# A nanobody against a bacterial ATP:cob(I)alamin adenosyltransferase

The nanobody covered a largely hydrophobic surface of this enzyme, where strands and loops lay between helices and acidic side chains dotted the rim.

Target sequence: MSASLTYDTARRVLEAGIARAEEIGQPMNIAVVDDGGHLLAFGRMDGAIKASIDISTRKAVTSVLMALPTADLTPLVQPGAELYGLEQTAGGMVTFGGGVPLVRDGEIVGAVGVSAGSVEQDVTVATAAAAALEG

Starting nanobody: DVQLVESGGGVVQPGGSLRLSCVASGYYGFSNDMGWYRQAPGKEREKVAHILFSYNIYYADSAKGRFTISRDESKNTVYLQMNSLRPEDTAAYYCRAKSYFLKKEYWGQGTLVTVSS

Structure prediction before any mutation:
Amino acid sequence: MSASLTYDTARRVLEAGIARAEEIGQPMNIAVVDDGGHLLAFGRMDGAIKASIDISTRKAVTSVLMALPTADLTPLVQPGAELYGLEQTAGGMVTFGGGVPLVRDGEIVGAVGVSAGSVEQDVTVATAAAAALEG
Amino acid sequence: DVQLVESGGGVVQPGGSLRLSCVASGYYGFSNDMGWYRQAPGKEREKVAHILFSYNIYYADSAKGRFTISRDESKNTVYLQMNSLRPEDTAAYYCRAKSYFLKKEYWGQGTLVTVSS
Repeated sequence: MSASLTYDTARRVLEAGIARAEEIGQPMNIAVVDDGGHLLAFGRMDGAIKASIDISTRKAVTSVLMALPTADLTPLVQPGAELYGLEQTAGGMVTFGGGVPLVRDGEIVGAVGVSAGSVEQDVTVATAAAAALEG
Repeated sequence: DVQLVESGGGVVQPGGSLRLSCVASGYYGFSNDMGWYRQAPGKEREKVAHILFSYNIYYADSAKGRFTISRDESKNTVYLQMNSLRPEDTAAYYCRAKSYFLKKEYWGQGTLVTVSS
């Protein structure tokens, strides 16, 4: 089947993330992007901090561009680490958790970015959203 | 270069249990898709279970409820706990790692599991 992420699929990813955010009681911003980093779906839950609108989107873009969860970048960008300075590239990358690639049939088809909670909460919601795809 | 070494295979009776281990060595500084595949004589290799980026776990229908995949990131080890083993589980079991970042796939040499009386 097509490797391209459709809007209908992105909406299911978004809804899975919203459901998990509701379960843990933490309002979130959730962004879903395609494999080129272009926005397909976005939700701002009532009460989510507005600074995280941009942060959630950038987490999704960072994740698809790096082909990695954004949490994996954190140790690599510390002063003295090999990728120190990475976050200043590609128009600004987010190098803390909450961005997760979306995988279908062994290929990355996009990413989801979640922000407005603690980093641990953001990751929890992002991974639940990603589970809407079979992986 | 990445090396995957499986262990824990052997001969067990039906209903028995085995725990397979796969130790990764070499460069693999990022989260990967890691999992287990098996190949019985005369059959095609099939996926048993995998962990995607240390988050999401997926099982083949034949493994659900009986097998458990887990990962110890501090030891770069993935495990397959196999319970309620049946003769049809007899196969060579292979560890697979995939790095989406490096665009590389790695396979172990396999460990043999035989379920018979």

Residues are numbered sequentially along each chain, without an antibody numbering scheme. All structures and effects on binding were computed, and none was measured.

At the start, the binder's CDR1 loop lay against target Leu68, Asp72 and Leu76. CDR2 stretched from target Pro69, across the strand bearing Pro101 and Val103, to the C-terminal helix, while CDR3 reached target Met66, Leu68, Val103, Gly106 and Ile108. Each variant was built on the baseline, the best design up to that point, and compared with it. Substitutions always refer to the binder.

1. The first variant had phenylalanine in place of Gly29, aspartate in place of Asn32 and arginine in place of Lys98. Of the old residues, only Lys98 had a steady contact, a hydrogen bond to the backbone of target Gly106. Predicted affinity stayed about level, and the baseline was kept. Arg98 preserved that bond and added a salt bridge to target Glu107, Phe29 met target Leu76, and Asp32 grazed target Leu68. Lost contacts, from binder Asn56 to target Ala131 and binder Phe101 to target Leu68, may have offset these gains.

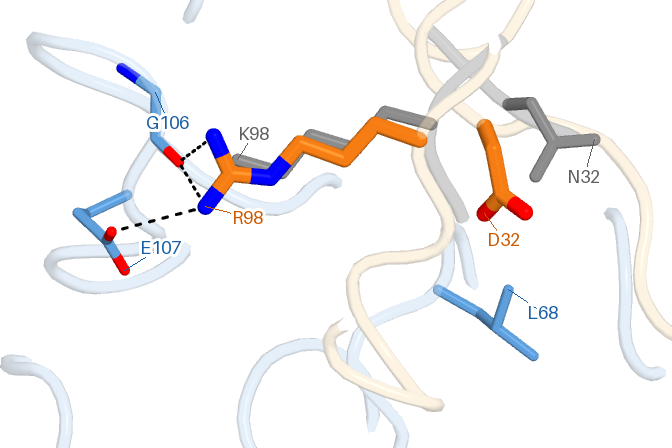
Arginine in place of Lys98 and aspartate in place of Asn32 are shown with target Leu68, Gly106 and Glu107, with old side chains gray, new ones orange and target residues blue. Only one of the repeated predictions is pictured each time, with dashes for its possible hydrogen bonds; only those that persist from model to model count as bonds in the text.

2. Isoleucine went in place of Ser31, aspartate in place of Tyr58 and phenylalanine in place of Tyr100. Ser31 had hydrogen-bonded to target Asp72; Tyr58 had bonded to the backbone of target Leu133 and rested against Glu134 and Gly135; Tyr100 had covered target Val103 and Ile108. The modelled interaction got weaker. The binder shifted, with Phe100 lying against target Gly106 and Ile108 and CDR1 gaining contacts with target Glu82 and Leu83. Neither Ile31 nor Asp58 held a partner, so lost hydrogen bonds were a plausible cost.

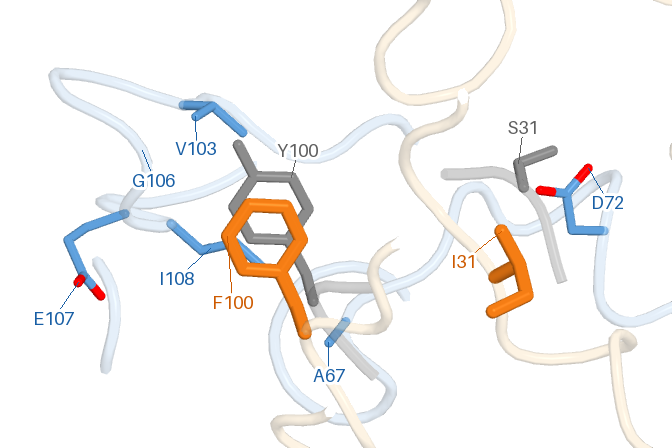
Phenylalanine in place of Tyr100 and isoleucine in place of Ser31 appear with target Ala67, Asp72, Val103, Gly106, Glu107 and Ile108.

3. This variant paired phenylalanine in place of Gly29, which had no steady partner, with aspartate in place of Tyr58, which touched the target's C-terminus. It was predicted to bind more weakly. Neither new side chain engaged the target, and binder Asn56 left target Ala131. Trading a broad ring for a negative charge near target Glu134 may have hurt.

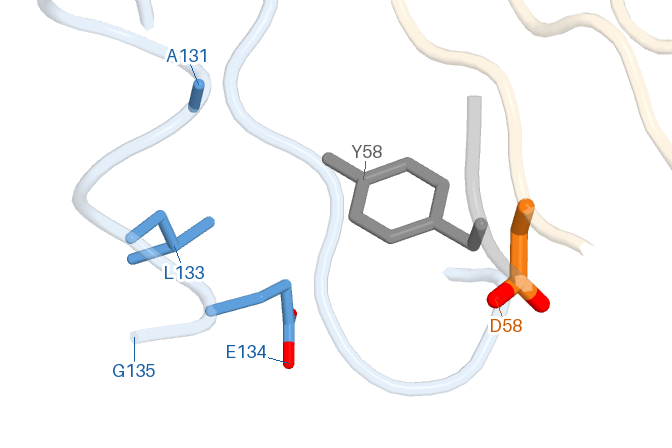
Aspartate in place of Tyr58 is shown with target Ala131, Leu133, Glu134 and Gly135.

4. Next came phenylalanine in place of the unengaged Gly29, isoleucine in place of Leu52, which touched target Val103, and arginine in place of Lys98, which bonded to target Gly106. Predicted affinity rose, and this became the baseline. Ile52 and Arg98 kept those partners, and Phe29 reached target Leu76. In a shifted pose, binder Asn32 hydrogen-bonded to target Asp72 and binder Phe53 reached target Ile108, while binder Tyr55 traded target Pro69 and Thr127 for a bond to the target's Pro101 backbone. Comparison with variant 1 suggested that gaining Ile52, keeping Asn32, or both made the difference.

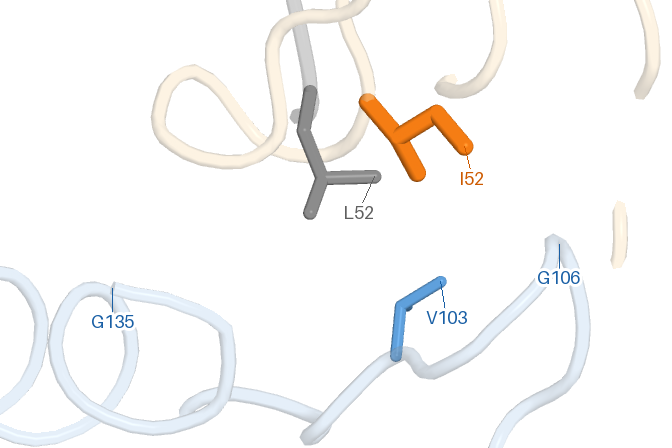
Isoleucine in place of Leu52 is drawn with target Val103, Gly106 and Gly135.

5. In CDR1, asparagine went in place of Phe29 and isoleucine in place of Phe30. Both rings had touched target Leu76, and Phe30 also Leu68. The modelled interface improved, and both substitutions were carried forward. Ile30 stayed against target Leu68, Asn29 only brushed target Asp72, Pro75 and Leu76, and binder Asn56 gained target Val103. A less bulky CDR1 may have let the other loops settle better.

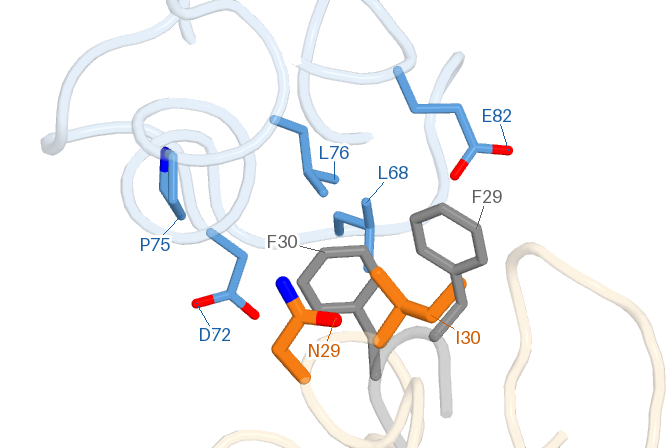
Isoleucine in place of Phe30 and asparagine in place of Phe29 appear with target Leu68, Asp72, Pro75, Leu76 and Glu82.

6. The substitutions were glycine in place of Phe53, methionine in place of Tyr100 and tyrosine in place of Phe101. Phe53 had covered target Pro69, Pro101, Val103 and Ile108; Tyr100 had lain against target Gly106 and Ile108, bonding to the Gly106 backbone; Phe101 had touched target Met66 and Leu68. Predicted affinity fell sharply. The binder could not be placed reliably, perhaps because so much aromatic surface had been removed from a hydrophobic patch.

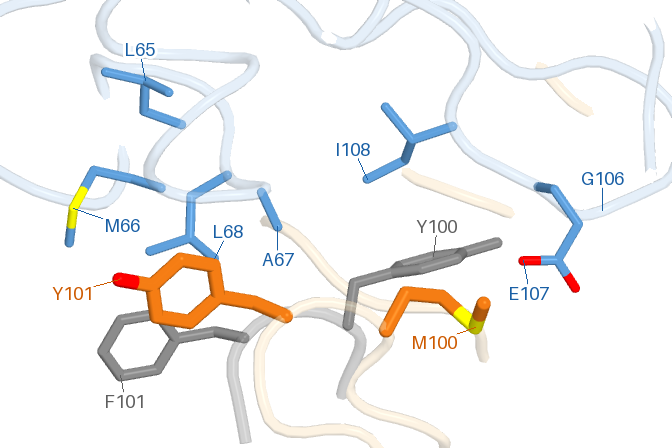
Methionine in place of Tyr100 and tyrosine in place of Phe101 are laid onto the earlier design's pose, with target Leu65 to Leu68 and Gly106 to Ile108.

7. Phenylalanine went in place of Asn29, a marginal contact, and glycine in place of Ile30, which rested on target Leu68. The modelled interaction weakened. Phe29 spread over target Leu68, Leu76 and Leu83, but Gly30 scarcely reached Leu68 and binder Asn56 lost target Val103. The ring apparently could not stand in for a hydrophobic side chain at position 30.

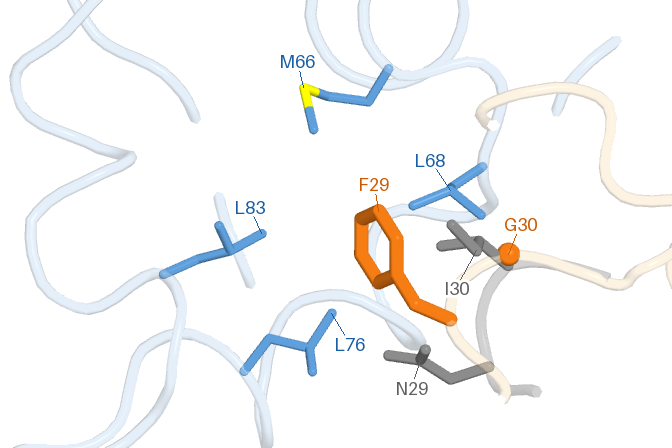
Phenylalanine in place of Asn29 and glycine in place of Ile30 are shown with target Met66, Leu68, Leu76 and Leu83, the old binder laid onto the new pose.

8. This variant carried leucine in place of the lightly engaged Asn29, leucine in place of Tyr55 and arginine in place of Asn56. In the baseline, Tyr55 lay against target Val100, Ala130 and Ala131 and bonded to the backbone of target Pro101 and Val103; Asn56 touched target Val103 and bonded to Glu134. The modelled interface deteriorated greatly. No dependable pose emerged. Leucine lacks both tyrosine's reach and its hydroxyl, one possible cause.

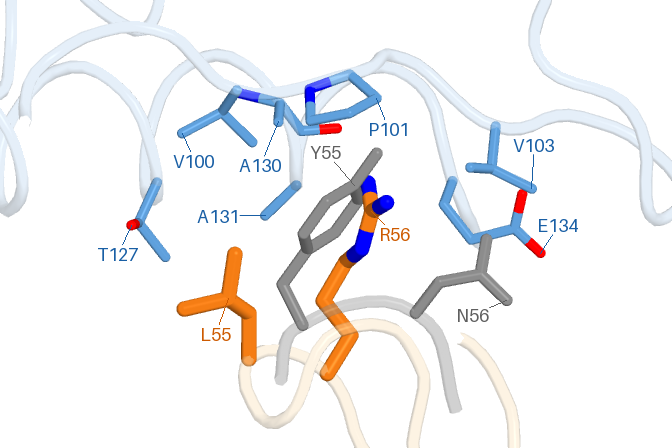
Leucine in place of Tyr55 and arginine in place of Asn56 appear with target Val100, Pro101, Val103, Thr127, Ala130, Ala131 and Glu134.

9. Tyrosine went in place of Phe53, arginine in place of Tyr100 and lysine in place of Phe101, altering the rings that covered the target from Met66 across to Ile108. The variant was predicted to bind far more weakly. Its placement was uncertain, but charged side chains would be expected to suit this nonpolar surface poorly.

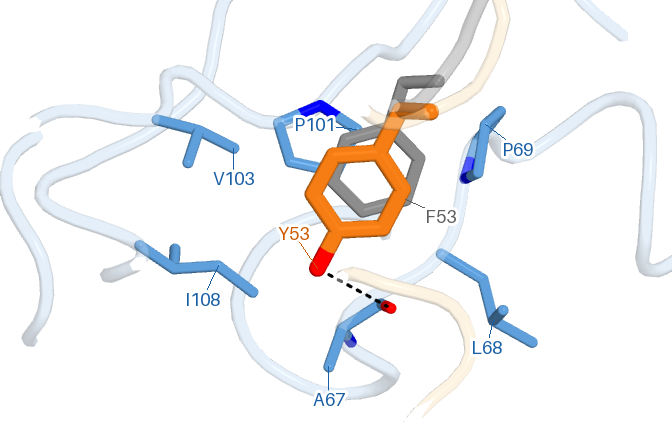
Tyrosine in place of Phe53 is drawn with target Ala67, Leu68, Pro69, Pro101, Val103 and Ile108.

10. Phenylalanine in place of Asn29, which skimmed the target, was combined with aspartate in place of Tyr58, which by now had no steady contact. Predicted affinity dropped steeply. Neither new residue found a partner, yet binder Asn32 lost target Asp72, binder Phe53 lost target Ile108, and binder Tyr55 lost its bond to target Val103. The damage appeared to be indirect.

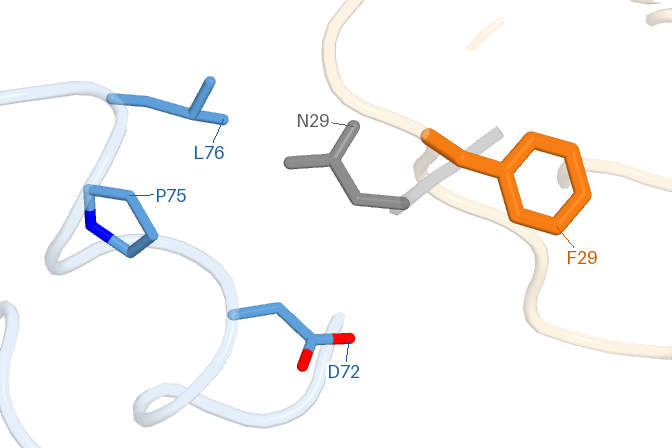
Phenylalanine in place of Asn29 is shown with target Asp72, Pro75 and Leu76.

11. Here threonine stood in place of Tyr27, tryptophan in place of Tyr55 and asparagine in place of Arg98. Tyr27 had grazed target Glu82, Tyr55 had bonded to the target's strand, and Arg98 had held target Gly106 and formed a salt bridge with Glu107. The modelled interaction got much weaker. Trp55 fitted against target Val100, Pro101, Thr127, Ala130 and Ala131 but made no backbone bonds. Thr27 and Asn98 held nothing, and binder Asn32 lost target Asp72. Hydrophobic contact seemingly could not make up for these polar links.

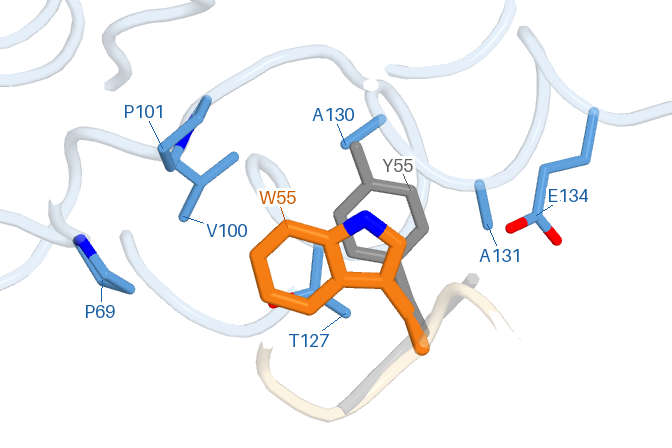
Tryptophan in place of Tyr55 appears with target Pro69, Val100, Pro101, Thr127, Ala130, Ala131 and Glu134.

12. Threonine went in place of Tyr28, which had no steady partner, and phenylalanine in place of Asn29, at the edge of the interface. Predicted affinity fell. Thr28 remained free and Phe29 lay against target Leu68 and Leu76, but binder Asn32 lost its bond to target Asp72, possibly because the ring displaced the loop.

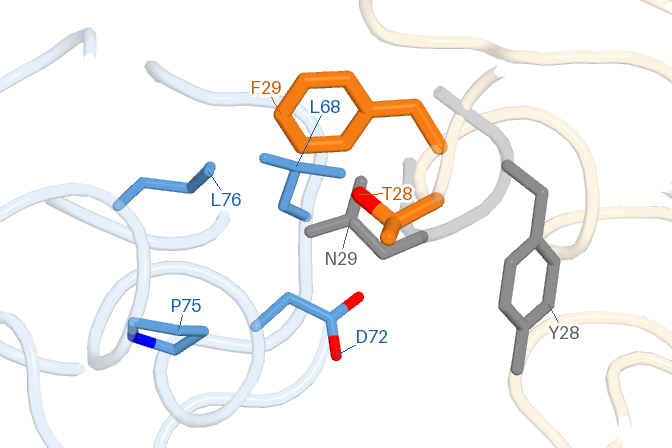
Phenylalanine in place of Asn29 and threonine in place of Tyr28 are drawn with target Leu68, Asp72, Pro75 and Leu76.

13. This variant had tryptophan in place of Phe53, asparagine in place of Tyr55 and tryptophan in place of Phe101. The first two had flanked target Pro101, and the third had touched target Met66 and Leu68. Much weaker binding was predicted. The binder had no reliable position; the larger rings may have crowded the site, or asparagine may have been too short to reach the strand.

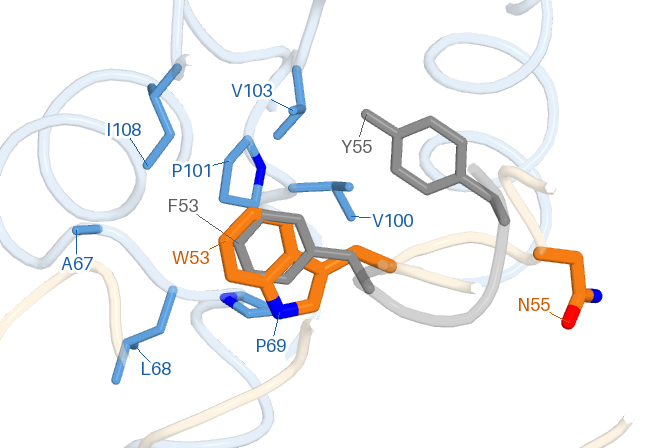
Tryptophan in place of Phe53 and asparagine in place of Tyr55 appear with target Ala67, Leu68, Pro69, Val100, Pro101, Val103 and Ile108.

14. Phenylalanine in place of the barely engaged Asn29 came with aspartate in place of Glu105, a CDR3 residue without steady contacts. The modelled interface deteriorated markedly. Asp105 stayed free, Phe29 met target Leu68 and Leu76, and binder Asn56 and Tyr100 gained contacts. However, binder Ile30, Asn32 and Phe53 lost target Leu68, Asp72 and Ile108 respectively, suggesting that the ring competed with better interactions.

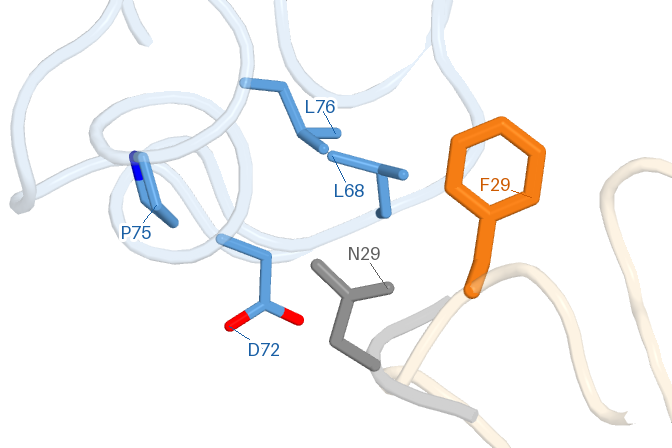
Phenylalanine in place of Asn29 is shown with target Leu68, Asp72, Pro75 and Leu76.

15. Phenylalanine went in place of Asn29, with its glancing contacts, and isoleucine in place of Ser31, which no longer held the target. Predicted affinity fell a long way. Phe29 touched target Leu76 and Ile31 had no partner. The contacts did not explain the loss.

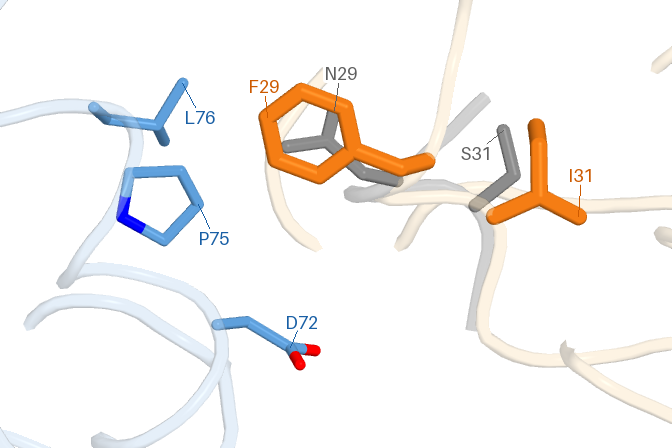
Phenylalanine in place of Asn29 and isoleucine in place of Ser31 are drawn with target Asp72, Pro75 and Leu76.

16. Isoleucine in place of the unengaged Ser31 was paired with aspartate in place of Asn32, which hydrogen-bonded to target Asp72. The modelled interaction became far weaker. Ile31 stayed free, Asp32 merely brushed target Leu68, and binder Tyr55 lost its bond to target Val103, although binder Lys75 formed a salt bridge with target Asp72. Aspartate lacks asparagine's amide donor and would repel Asp72. It was tolerated in variant 1, perhaps because that bond had not yet formed.

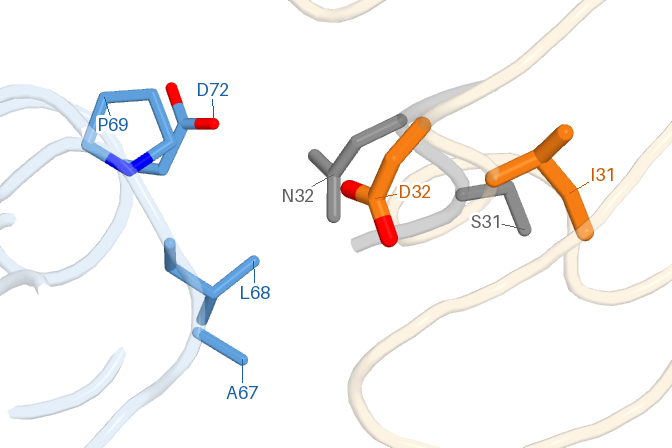
Aspartate in place of Asn32 and isoleucine in place of Ser31 appear with target Ala67, Leu68, Pro69 and Asp72.

17. Glutamine went in place of the peripheral Asn29, glycine in place of Ile52 and tryptophan in place of Phe53. Both Ile52 and Phe53 had rested on target Val103. The variant was predicted to bind much more weakly. No trustworthy pose was found; a gap at position 52 beside an enlarged ring may have spoiled the fit.

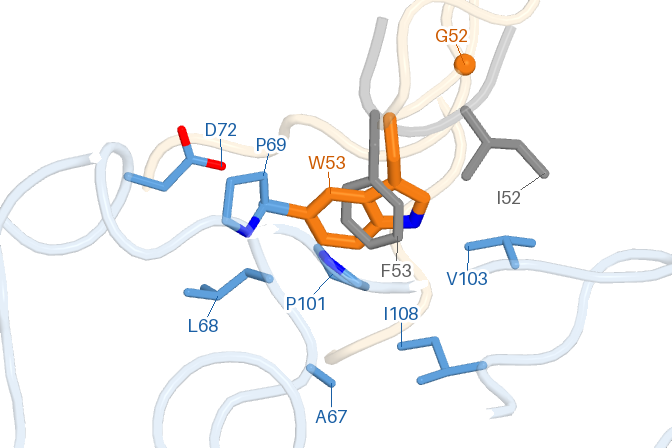
Tryptophan in place of Phe53 and glycine in place of Ile52 are shown with target Ala67, Leu68, Pro69, Asp72, Pro101, Val103 and Ile108.

18. Arginine went in place of Phe53, alanine in place of Tyr55 and tyrosine in place of Phe101, changing the rings that met the target's strands, C-terminal helix, Met66 and Leu68. Predicted affinity plunged. The binder could not be positioned with confidence, plausibly because a charge faced hydrophobic residues while Tyr55's backbone bonds were removed.

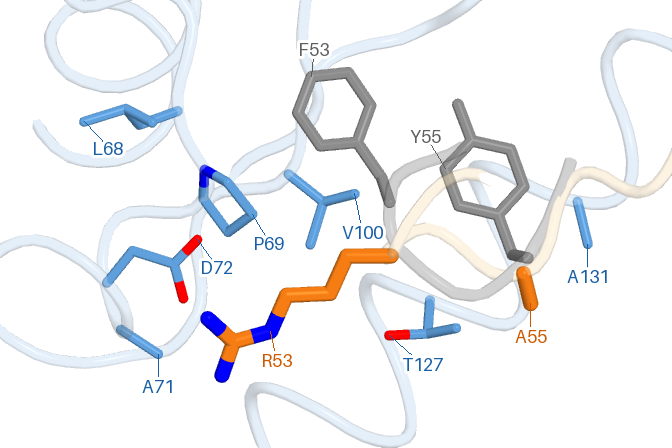
Alanine in place of Tyr55 and arginine in place of Phe53 are laid onto the earlier design's pose, with target Leu68, Pro69, Ala71, Asp72, Val100, Thr127 and Ala131.

The best design was variant 5, which differed from the start by Asn29, Ile30, Ile52 and Arg98. It was predicted to bind far more tightly than the starting nanobody, with moderate confidence in its modelled interface.

Final nanobody: DVQLVESGGGVVQPGGSLRLSCVASGYYNISNDMGWYRQAPGKEREKVAHIIFSYNIYYADSAKGRFTISRDESKNTVYLQMNSLRPEDTAAYYCRARSYFLKKEYWGQGTLVTVSS

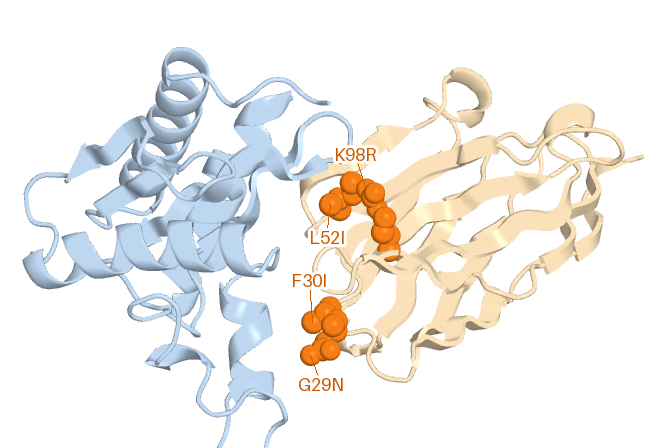
The whole final complex is shown with the target pale blue, the binder pale orange and the side chains that differ from the start as orange spheres.

No substitution was tested alone, so the lessons for this target are inferences. The predictions favored hydrophobic cover at the centre: binder Phe53 over target Pro69, Pro101, Val103 and Ile108, binder Ile52 on target Val103, and binder Ile30 and Phe101 on target Leu68, with Phe101 also reaching Met66. They favored tyrosines at binder positions 55 and 100, which combined packing with hydrogen bonds to the target's backbone. At the acidic rim they favored donors and positive charge: binder Asn32 for target Asp72, binder Asn56 for target Glu134, and binder Arg98 for target Gly106 and Glu107.

The predictions disfavored variants that replaced Phe53, Tyr55 or Phe101, or carried isoleucine at binder position 31 or aspartate at 58, or at 32 once its bond had formed. With the final loops, they also favored asparagine over phenylalanine at binder position 29, where extra hydrophobic contact often came with lost interactions elsewhere.